Side-chain replacements in a nanobody against a Streptomyces DUF4288 protein

The target was a DUF4288 domain-containing protein from Streptomyces, or possibly one domain of it, with this sequence: MSEWYVLVETNNGWSDGNWLLHDKVHVAGGREQAVARAEELTRSNVERRTGDDPHRGHLVFRTSETSWLLEFTKSRWSEPFDHATEDSSYARISVAELISSAEARPVERPAPEKGRLRRAFGG

The binder was a nanobody of 117 residues, which began as: QLQLVESGGGLVQAGGSLRLSCTASGSYIYIGWFRQGPGKEREFVAYINASSGKTYYADSVKGRFTISRDNAKNTLYLQMNSLKSEDTAVYYCAAFNFDGDDLQIVWGKGTRVTVSS

In silico complex, binder last:
């Protein structure tokens, strides 16, 4: 049985900004339920990030049937600027099927080491 | 902690050119150049929005100055052409970050540009 997720990646828009996986949201059901959840998450992200603040904006792109790119903007006035500035941040929301998994087994506490490493070469 | 190291200042004849460099040791949302001429307040010259790459210029330098960034070297440049005596100033690199809604600014030590006629 396929497991479906909505992936939420974020990028803070800074000079070293990397895309980070912020959430893996498991969705019960199939692909269509995951798409519906992704659409909900897209809407809720827009509302949370912009609300009714006239100095915050957004763009939502549908980049495929199952993926969206969100851009959030904020206009600011900060010293030492003599004009309003604007900065951006981003989110990507996508539907994904989990096709392989294995949990990493926790390492065991190392035993106290008594021996020495010896060279394995024969000469 | 973010640090900025400027270079490239000097003495140049009016009509000449000069390129300033600023190497950053960290991350920022905006990075740019400000300048302070003799007896004047520090004024905006140009900056880059790190996320969009969009550039902004003061009216007094549009068409003459070009700001650019080499992301691999984390280095900001200001190419200054058609220099005028009015461009004489200490030029400061500045980088901007936010901690929540609080703006944090890091200034370089400045590099002096003198334009002689």
């Amino acid at each position: 049985m396929s497991e479906w997720y909505v992936l939420v990646e974020t990028n803070n828009g800074w000079s070293d900004g990397n895309w980070l996986l912020h959430d893996k949201v498991h969705v019960a059901g199939g692909r269509e339920q995951a798409v519906a959840r992704a659409e909900e998450l897209t809407r809720s992200n827009v509302e949370r990030r912009t609300g009714d603040d006239p100095h915050r904006g957004h763009l939502v792109f549908r980049t495929s049937e199952t993926s969206w790119l969100l851009e959030f903007t904020k206009s600011r006035w900060s010293e030492p600027f003599d004009h309003a500035t604007e900065d951006s941040s981003y989110a990507r929301i996508s539907v994904a099927e989990l096709i392989s998994s294995a949990e990493a087994r926790p390492v065991e506490r190392p035993a106290p080491e008594k021996g020495r490493l010896r060279r394995a070469f024969g000469g | 902690q973010l640090q900025l190291v400027e270079s490239g200042g000097g003495l140049v004849q009016a009509g000449g050119s000069l390129r300033l460099s600023c190497t950053a040791s960290g991350s920022y949302i905006y990075i740019g150049w400000f300048r302070q001429g003799p007896g004047k307040e520090r004024e905006f010259v140009a900056y880059i929005n790190a996320s969009s790459g969009k550039t902004y210029y003061a009216d007094s330098v549009k068409g003459r100055f070009t700001i650019s960034r080499d992301n691999a070297k984390n280095t900001l440049y200001l190419q200054m052409n058609s220099l005028k005596s009015e461009d004489t100033a200490v030029y400061y690199c500045a980088a901007f970050n936010f901690d929540g809604d609080d703006l944090q600014i890091v200034w370089g030590k400045g590099t002096r540009v003198t334009v002689s006629s």

The site on the target included two loop segments, Gly13 to Asp16 and Ser78 to Ala84, together with the strand residues Arg56, Glu71, Arg76, Thr85 to Ser88, and Tyr90. Numbering runs sequentially along each chain and follows no antibody scheme.

All structures and outcomes came from computed predictions, and none was measured. Each step made one replacement in the binder and was compared with the template, meaning the best design up to that point.

The first step, Y30N, was predicted to be severely damaging. The binder's Tyr30 had rested against the target's Phe81, Thr85, Glu86 and Asp87, with hydrogen bonds to Thr85 and Asp87. With asparagine, the nanobody could not be placed reliably, so there were no new contacts to read. A short polar amide probably could not cover the surface that the ring had covered.

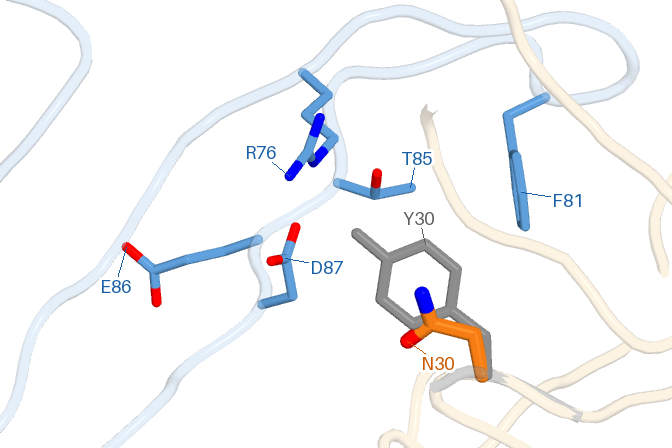
Y30N laid onto the earlier design's pose, with the old side chain gray, the new one orange, and target residues Arg76, Phe81 and Thr85 to Asp87 blue. The close-ups each come from a single predicted structure, whose polar contacts are dashed; some don't hold up in repeat predictions, and the text doesn't count them.

I29L left predicted binding about the same, and the template stood. Isoleucine had touched the target's Trp14 and Asp87, while leucine kept only Trp14. Either aliphatic shape seemed an adequate partner for the tryptophan ring.

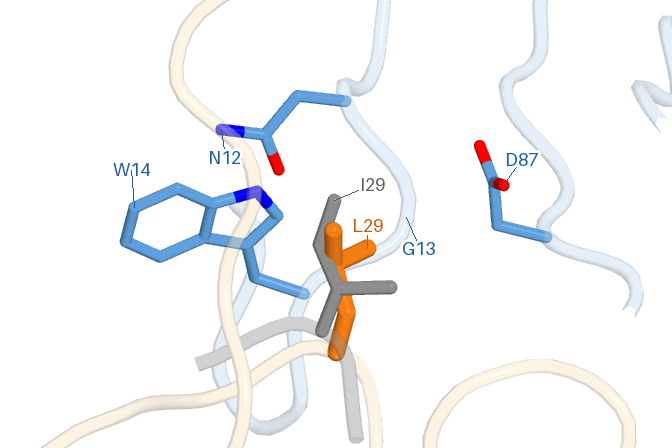
I29L with the target's Asn12, Gly13, Trp14 and Asp87.

F98M was predicted to be tolerated, without a gain, and was not kept. Phenylalanine had leaned on the target's Arg76, and the flexible methionine reached both Arg76 and Trp14. The binder's Tyr30 also gained a hydrogen bond to the target backbone at Asp87, so added contacts did not necessarily make a better design.

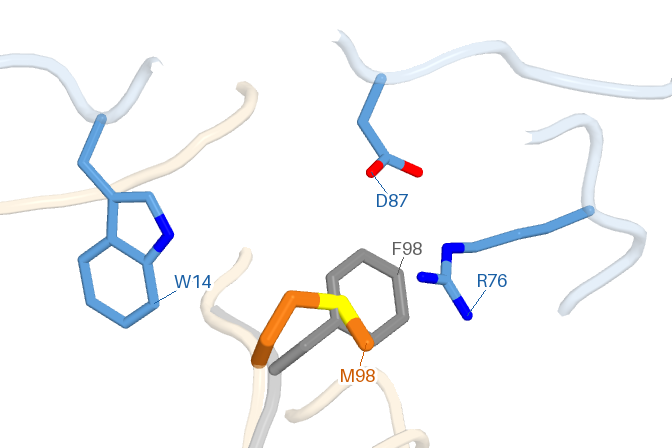
F98M beside target residues Trp14, Arg76 and Asp87.

With N97W, predicted binding was stronger, and this variant became the template. Both side chains met the target's Trp14, but tryptophan presumably offered it a less polar neighbor. The wider interface shifted too: the binder's Tyr47 gained a hydrogen bond to the target's His83, and its Tyr30 traded contacts with Phe81 and Thr85 for bonds to the target backbone at Glu86 and Asp87. The benefit may therefore have been partly indirect.

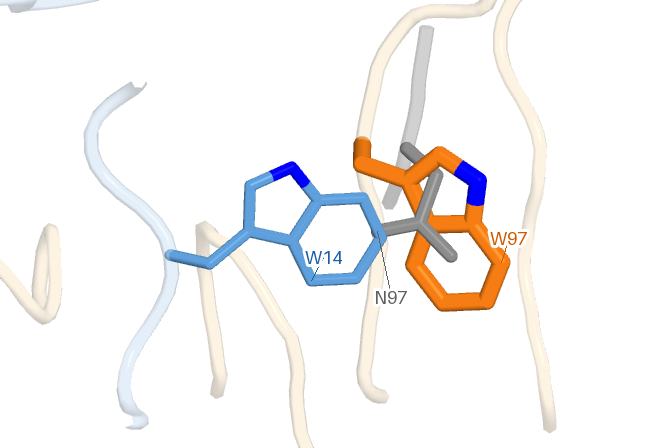
N97W and the target's Trp14.

S51I weakened predicted binding and was set aside. Serine had sat against the target's Gly13 and Tyr90, hydrogen-bonding to the latter. Isoleucine touched Gly13 and Trp14 instead, and the binder's Asn49 lost its bond to the target backbone at Glu86. This suggested that a bulky, branched residue fitted poorly here.

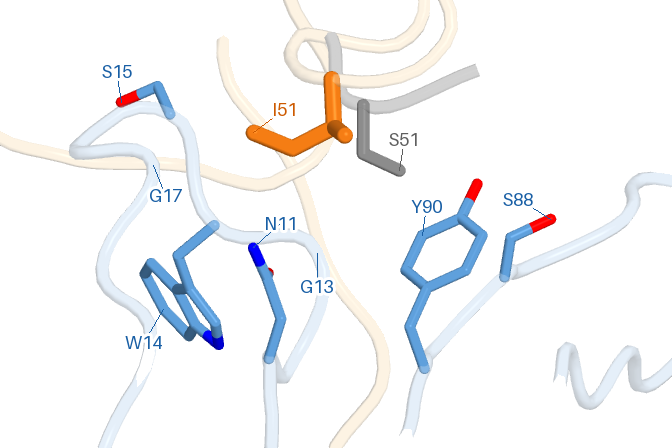
S51I among target residues including Gly13, Trp14, Ser88 and Tyr90.

The next step, L103V, was predicted to be damaging, so leucine stayed. It had only grazed the target loop from Ser78 to Phe81, and the shorter valine merely brushed Glu79. Such light contacts hardly explained the result, but the binder's Asp101 also lost its salt bridge to the target's Arg76, which may have mattered more.

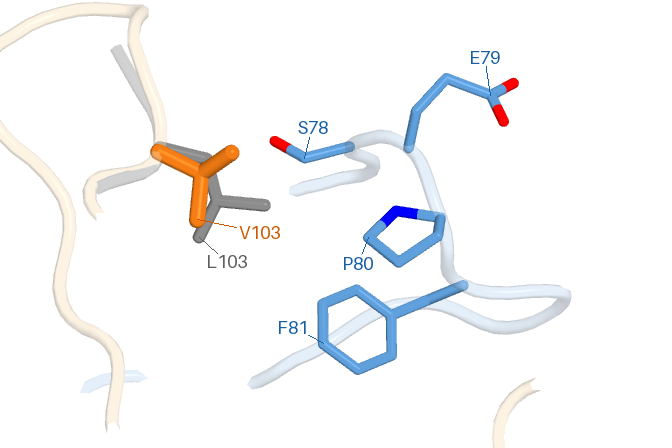
L103V by the target's Ser78, Glu79, Pro80 and Phe81.

G100D made no appreciable difference to predicted binding, and the template was unchanged. Glycine had hydrogen-bonded to the target's Arg76 through its backbone, and aspartate did the same. The added negative charge formed no salt bridge with the target.

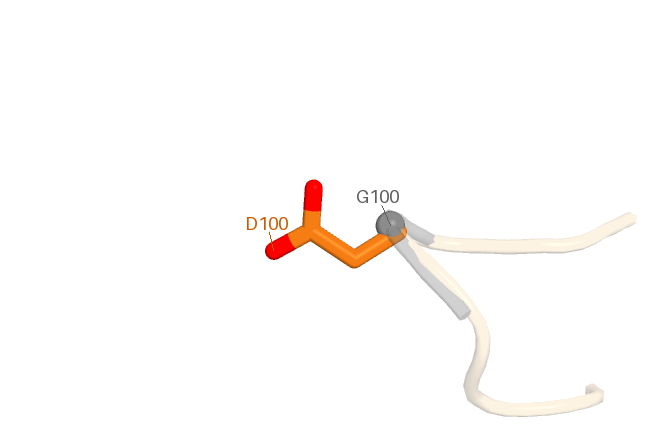
G100D, with no target residue close enough to be drawn.

At the same position, G100Y was predicted to be neutral and was not adopted. The backbone bond to the target's Arg76 persisted, and the ring found no partner. Since three very different residues behaved alike, this position appeared to work through its main chain.

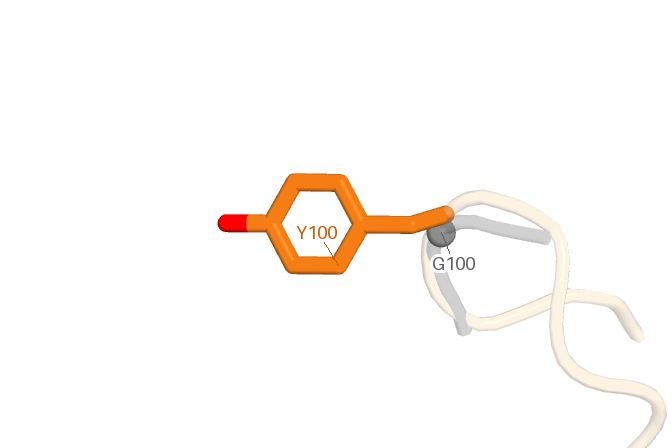
G100Y, with no target residue within drawing range.

A50N gave weaker predicted binding and was dropped. Alanine had nestled against the target's Ser15. Asparagine kept that contact and added hydrogen bonds to the backbone of Gly13 and Trp14, but the binder's Ser51 lost its bond to the target's Tyr90. The new bonds perhaps did not repay the cost of fitting in a larger group and stripping it of water.

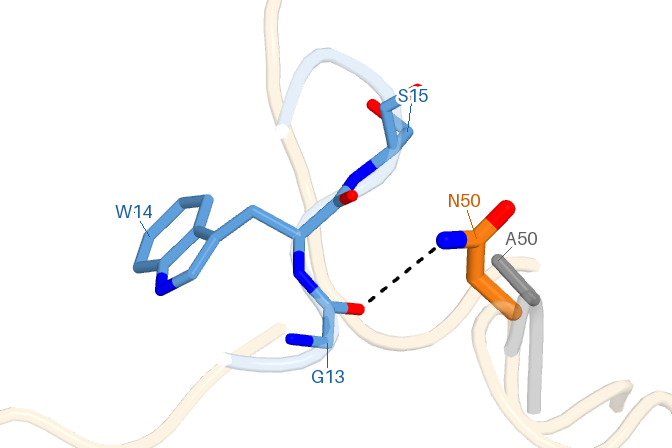
A50N with the target's Gly13, Trp14 and Ser15.

For Y28L, predicted binding was far weaker, and tyrosine was retained. The binder's Tyr28 had lain against the target's Ser15 and held it through main-chain hydrogen bonds. The leucine variant yielded no trustworthy arrangement of the complex. Leucine has the same backbone groups, so the ring may have been needed to hold them in position.

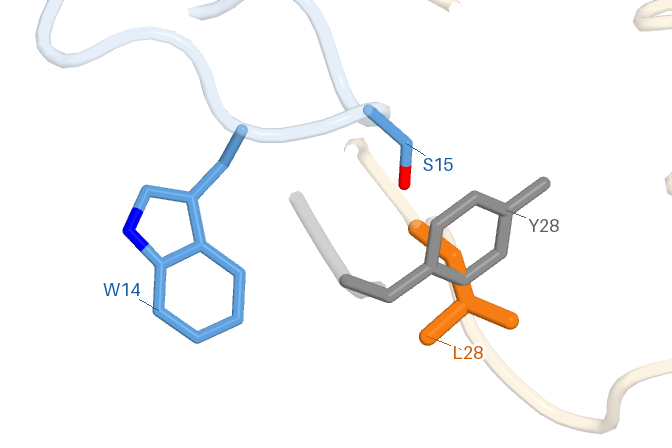
Y28L laid onto the earlier design's pose, near the target's Trp14 and Ser15.

N49D was predicted to be highly damaging and went no further. Asparagine had hydrogen-bonded to the backbone of the target's Glu86, whereas the variant had no dependable placement. Aspartate is almost the same size, but its charged side chain cannot donate a hydrogen bond, and it was probably also repelled by the target's Glu86 and Asp87.

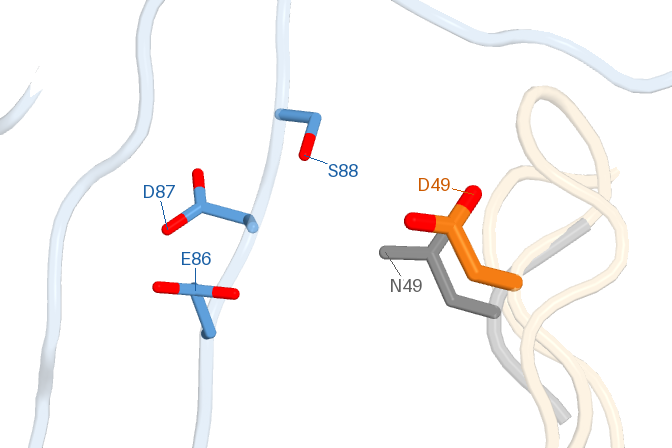
N49D with target residues Glu86, Asp87 and Ser88.

F98L was predicted to be advantageous and joined N97W in the template. Phenylalanine had by then been touching the target's Arg76 and Ser78, while leucine contacted Trp14 and Arg76. Elsewhere, the binder's Ile29 and Tyr30 regained contact with the target's Asp87 and Phe81, respectively, though its Lys54 lost a salt bridge to Glu86. Methionine had reached the same partners as leucine without benefit on an earlier template, so leucine's compact shape may have counted.

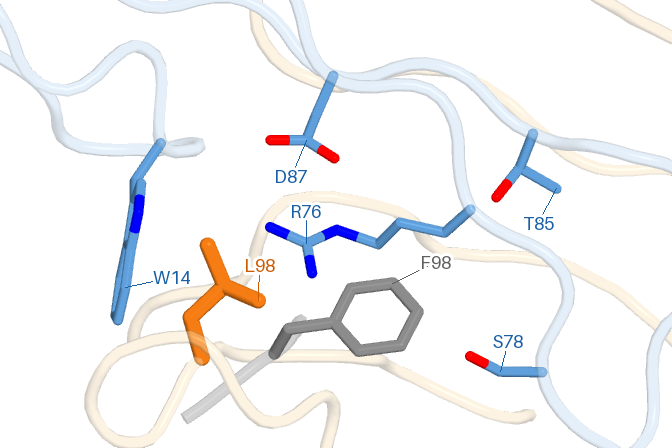
F98L among the target's Trp14, Arg76, Ser78, Thr85 and Asp87.

A50N was then tried on this template, and predicted binding again fell. As before, asparagine preserved alanine's contact with the target's Ser15 and bonded to the backbone of Gly13 and Trp14. This time nothing was lost elsewhere, which pointed to a cost at the position itself. Alanine stayed.

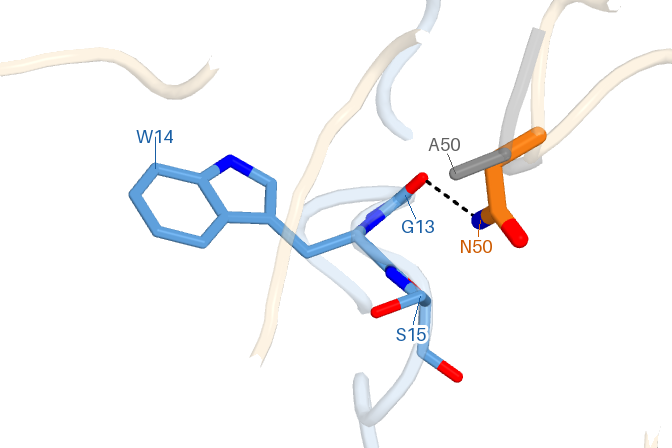
A50N beside target residues Gly13, Trp14 and Ser15.

D101E was predicted to be tolerated, leaving the template as it was. Like aspartate, glutamate formed salt bridges with the target's Arg56 and Arg76 and a backbone hydrogen bond to Arg76. The long, flexible arginines apparently accommodated either length of acid.

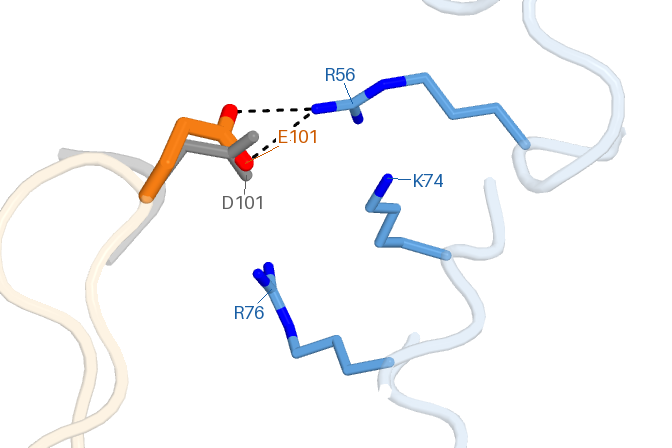
D101E with the target's Arg56, Lys74 and Arg76.

With A50Y, predicted binding was weaker, and the variant was discarded. Beyond alanine's contact with the target's Ser15, tyrosine reached Trp14 and bonded to the Ser15 backbone. However, the binder's Trp97 lost touch with Trp14, and its Asp101 lost the salt bridge to the target's Arg56. Both larger residues tried here had added local contacts and fared worse, suggesting limited room.

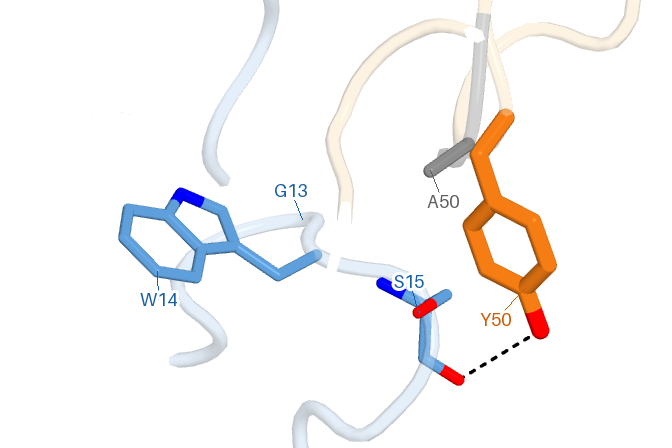
A50Y next to the target's Gly13, Trp14 and Ser15.

S51G strengthened predicted binding and was carried forward. Serine had simply rested against the target's Gly13 and Tyr90 in this template, whereas glycine hydrogen-bonded to both through its backbone. The binder's Asn49 and Ser52 gained bonds to the target's Ser88 and Tyr90, respectively, although some contact with Asp87 and Arg76 was lost. Removing the side chain plausibly let the backbone settle closer, consistent with the penalty for isoleucine.

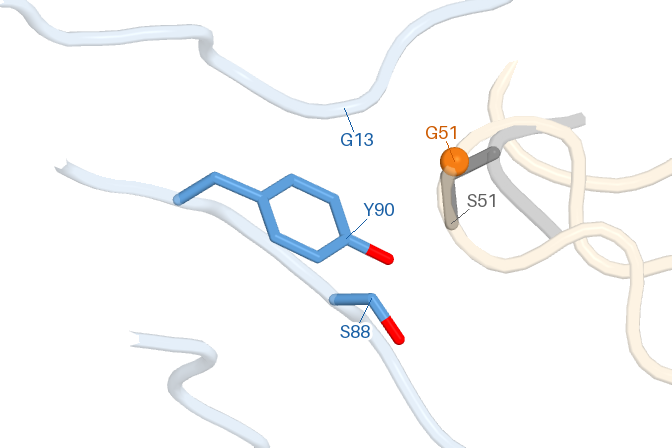
S51G with target residues Gly13, Ser88 and Tyr90.

After W97T, predicted binding was essentially unchanged, and the template kept tryptophan. Threonine still touched the target's Trp14, so a large ring was apparently unnecessary. Its methyl group may have supplied a nonpolar surface that asparagine lacked, though the contacts alone did not settle this.

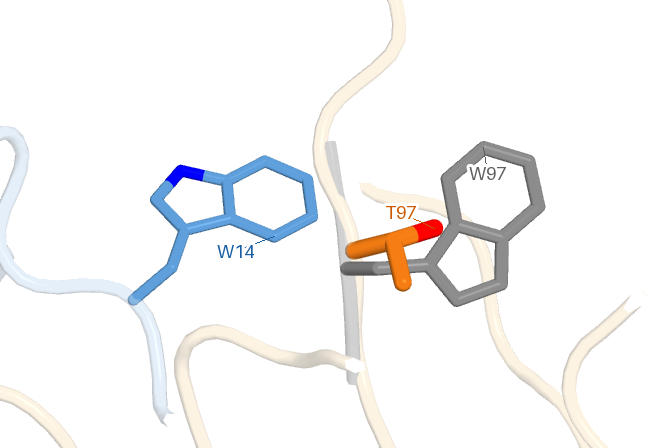
W97T beside the target's Trp14.

F96I was predicted to be damaging and was not kept. Phenylalanine had covered the target's Pro80 and Phe81, while isoleucine reached only Phe81. The binder's Asp101 also lost a salt bridge to the target's Lys74 and its backbone bond to Arg76. Aromatic faces stack well against proline, and isoleucine probably could not reproduce that fit.

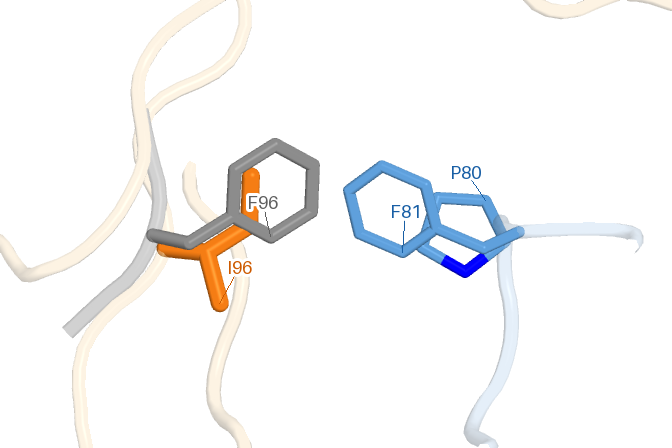
F96I with the target's Pro80 and Phe81.

Y30L made predicted binding stronger and entered the template. Tyrosine had contacted the target's Phe81, Thr85 and Glu86 and hydrogen-bonded to Thr85 and Asp87. Leucine lay against Thr85 and Asp87 without those bonds, while the binder's Tyr47 gained a bond to the target backbone at Glu86 and its Ile29 returned to Asp87. Set beside the earlier asparagine result, this suggested that nonpolar bulk mattered more here than hydrogen bonding.

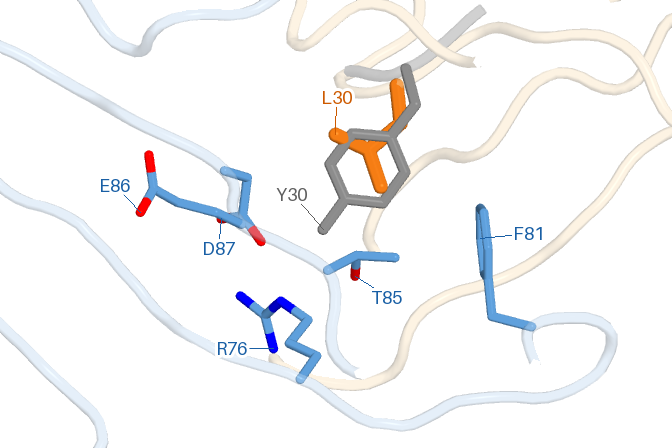
Y30L among the target's Arg76, Phe81, Thr85, Glu86 and Asp87.

The best design of the series was therefore Y30L/S51G/N97W/F98L. Its predicted binding was far stronger than that of the starting design, and its interface was modelled with confidence. Its sequence was: QLQLVESGGGLVQAGGSLRLSCTASGSYILIGWFRQGPGKEREFVAYINAGSGKTYYADSVKGRFTISRDNAKNTLYLQMNSLKSEDTAVYYCAAFWLDGDDLQIVWGKGTRVTVSS

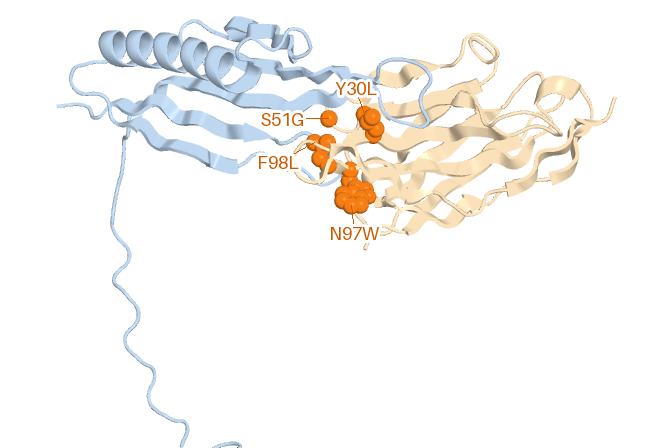
The whole final complex, with the target pale blue, the binder pale orange, and the side chains that differ from the start as orange spheres.

Taken together, the predictions favored a binder that fitted closely against both target loops. At the first, the binder's Tyr28 held Ser15, while Ile29 and Trp97 met Trp14, with leucine and threonine as tolerated alternatives, respectively. Binder positions 50 and 51 did best when small, as alanine and glycine. At the second loop, the target's Pro80 and Phe81 sat among the binder's aromatic residues, with phenylalanine preferred to isoleucine at 96 and, nearby, leucine to valine at 103.

Along the target's strands, the predictions favored leucine at binder positions 30 and 98, a neutral hydrogen-bond donor at 49, and either acid at 101 to pair with the target's Arg56 and Arg76. Position 100 accepted every residue tried. The things to avoid, by these predictions, were a short polar residue at 30, a negative charge at 49, loss of the ring at 28 or 96, and extra bulk at 50 or 51, even when it brought new hydrogen bonds.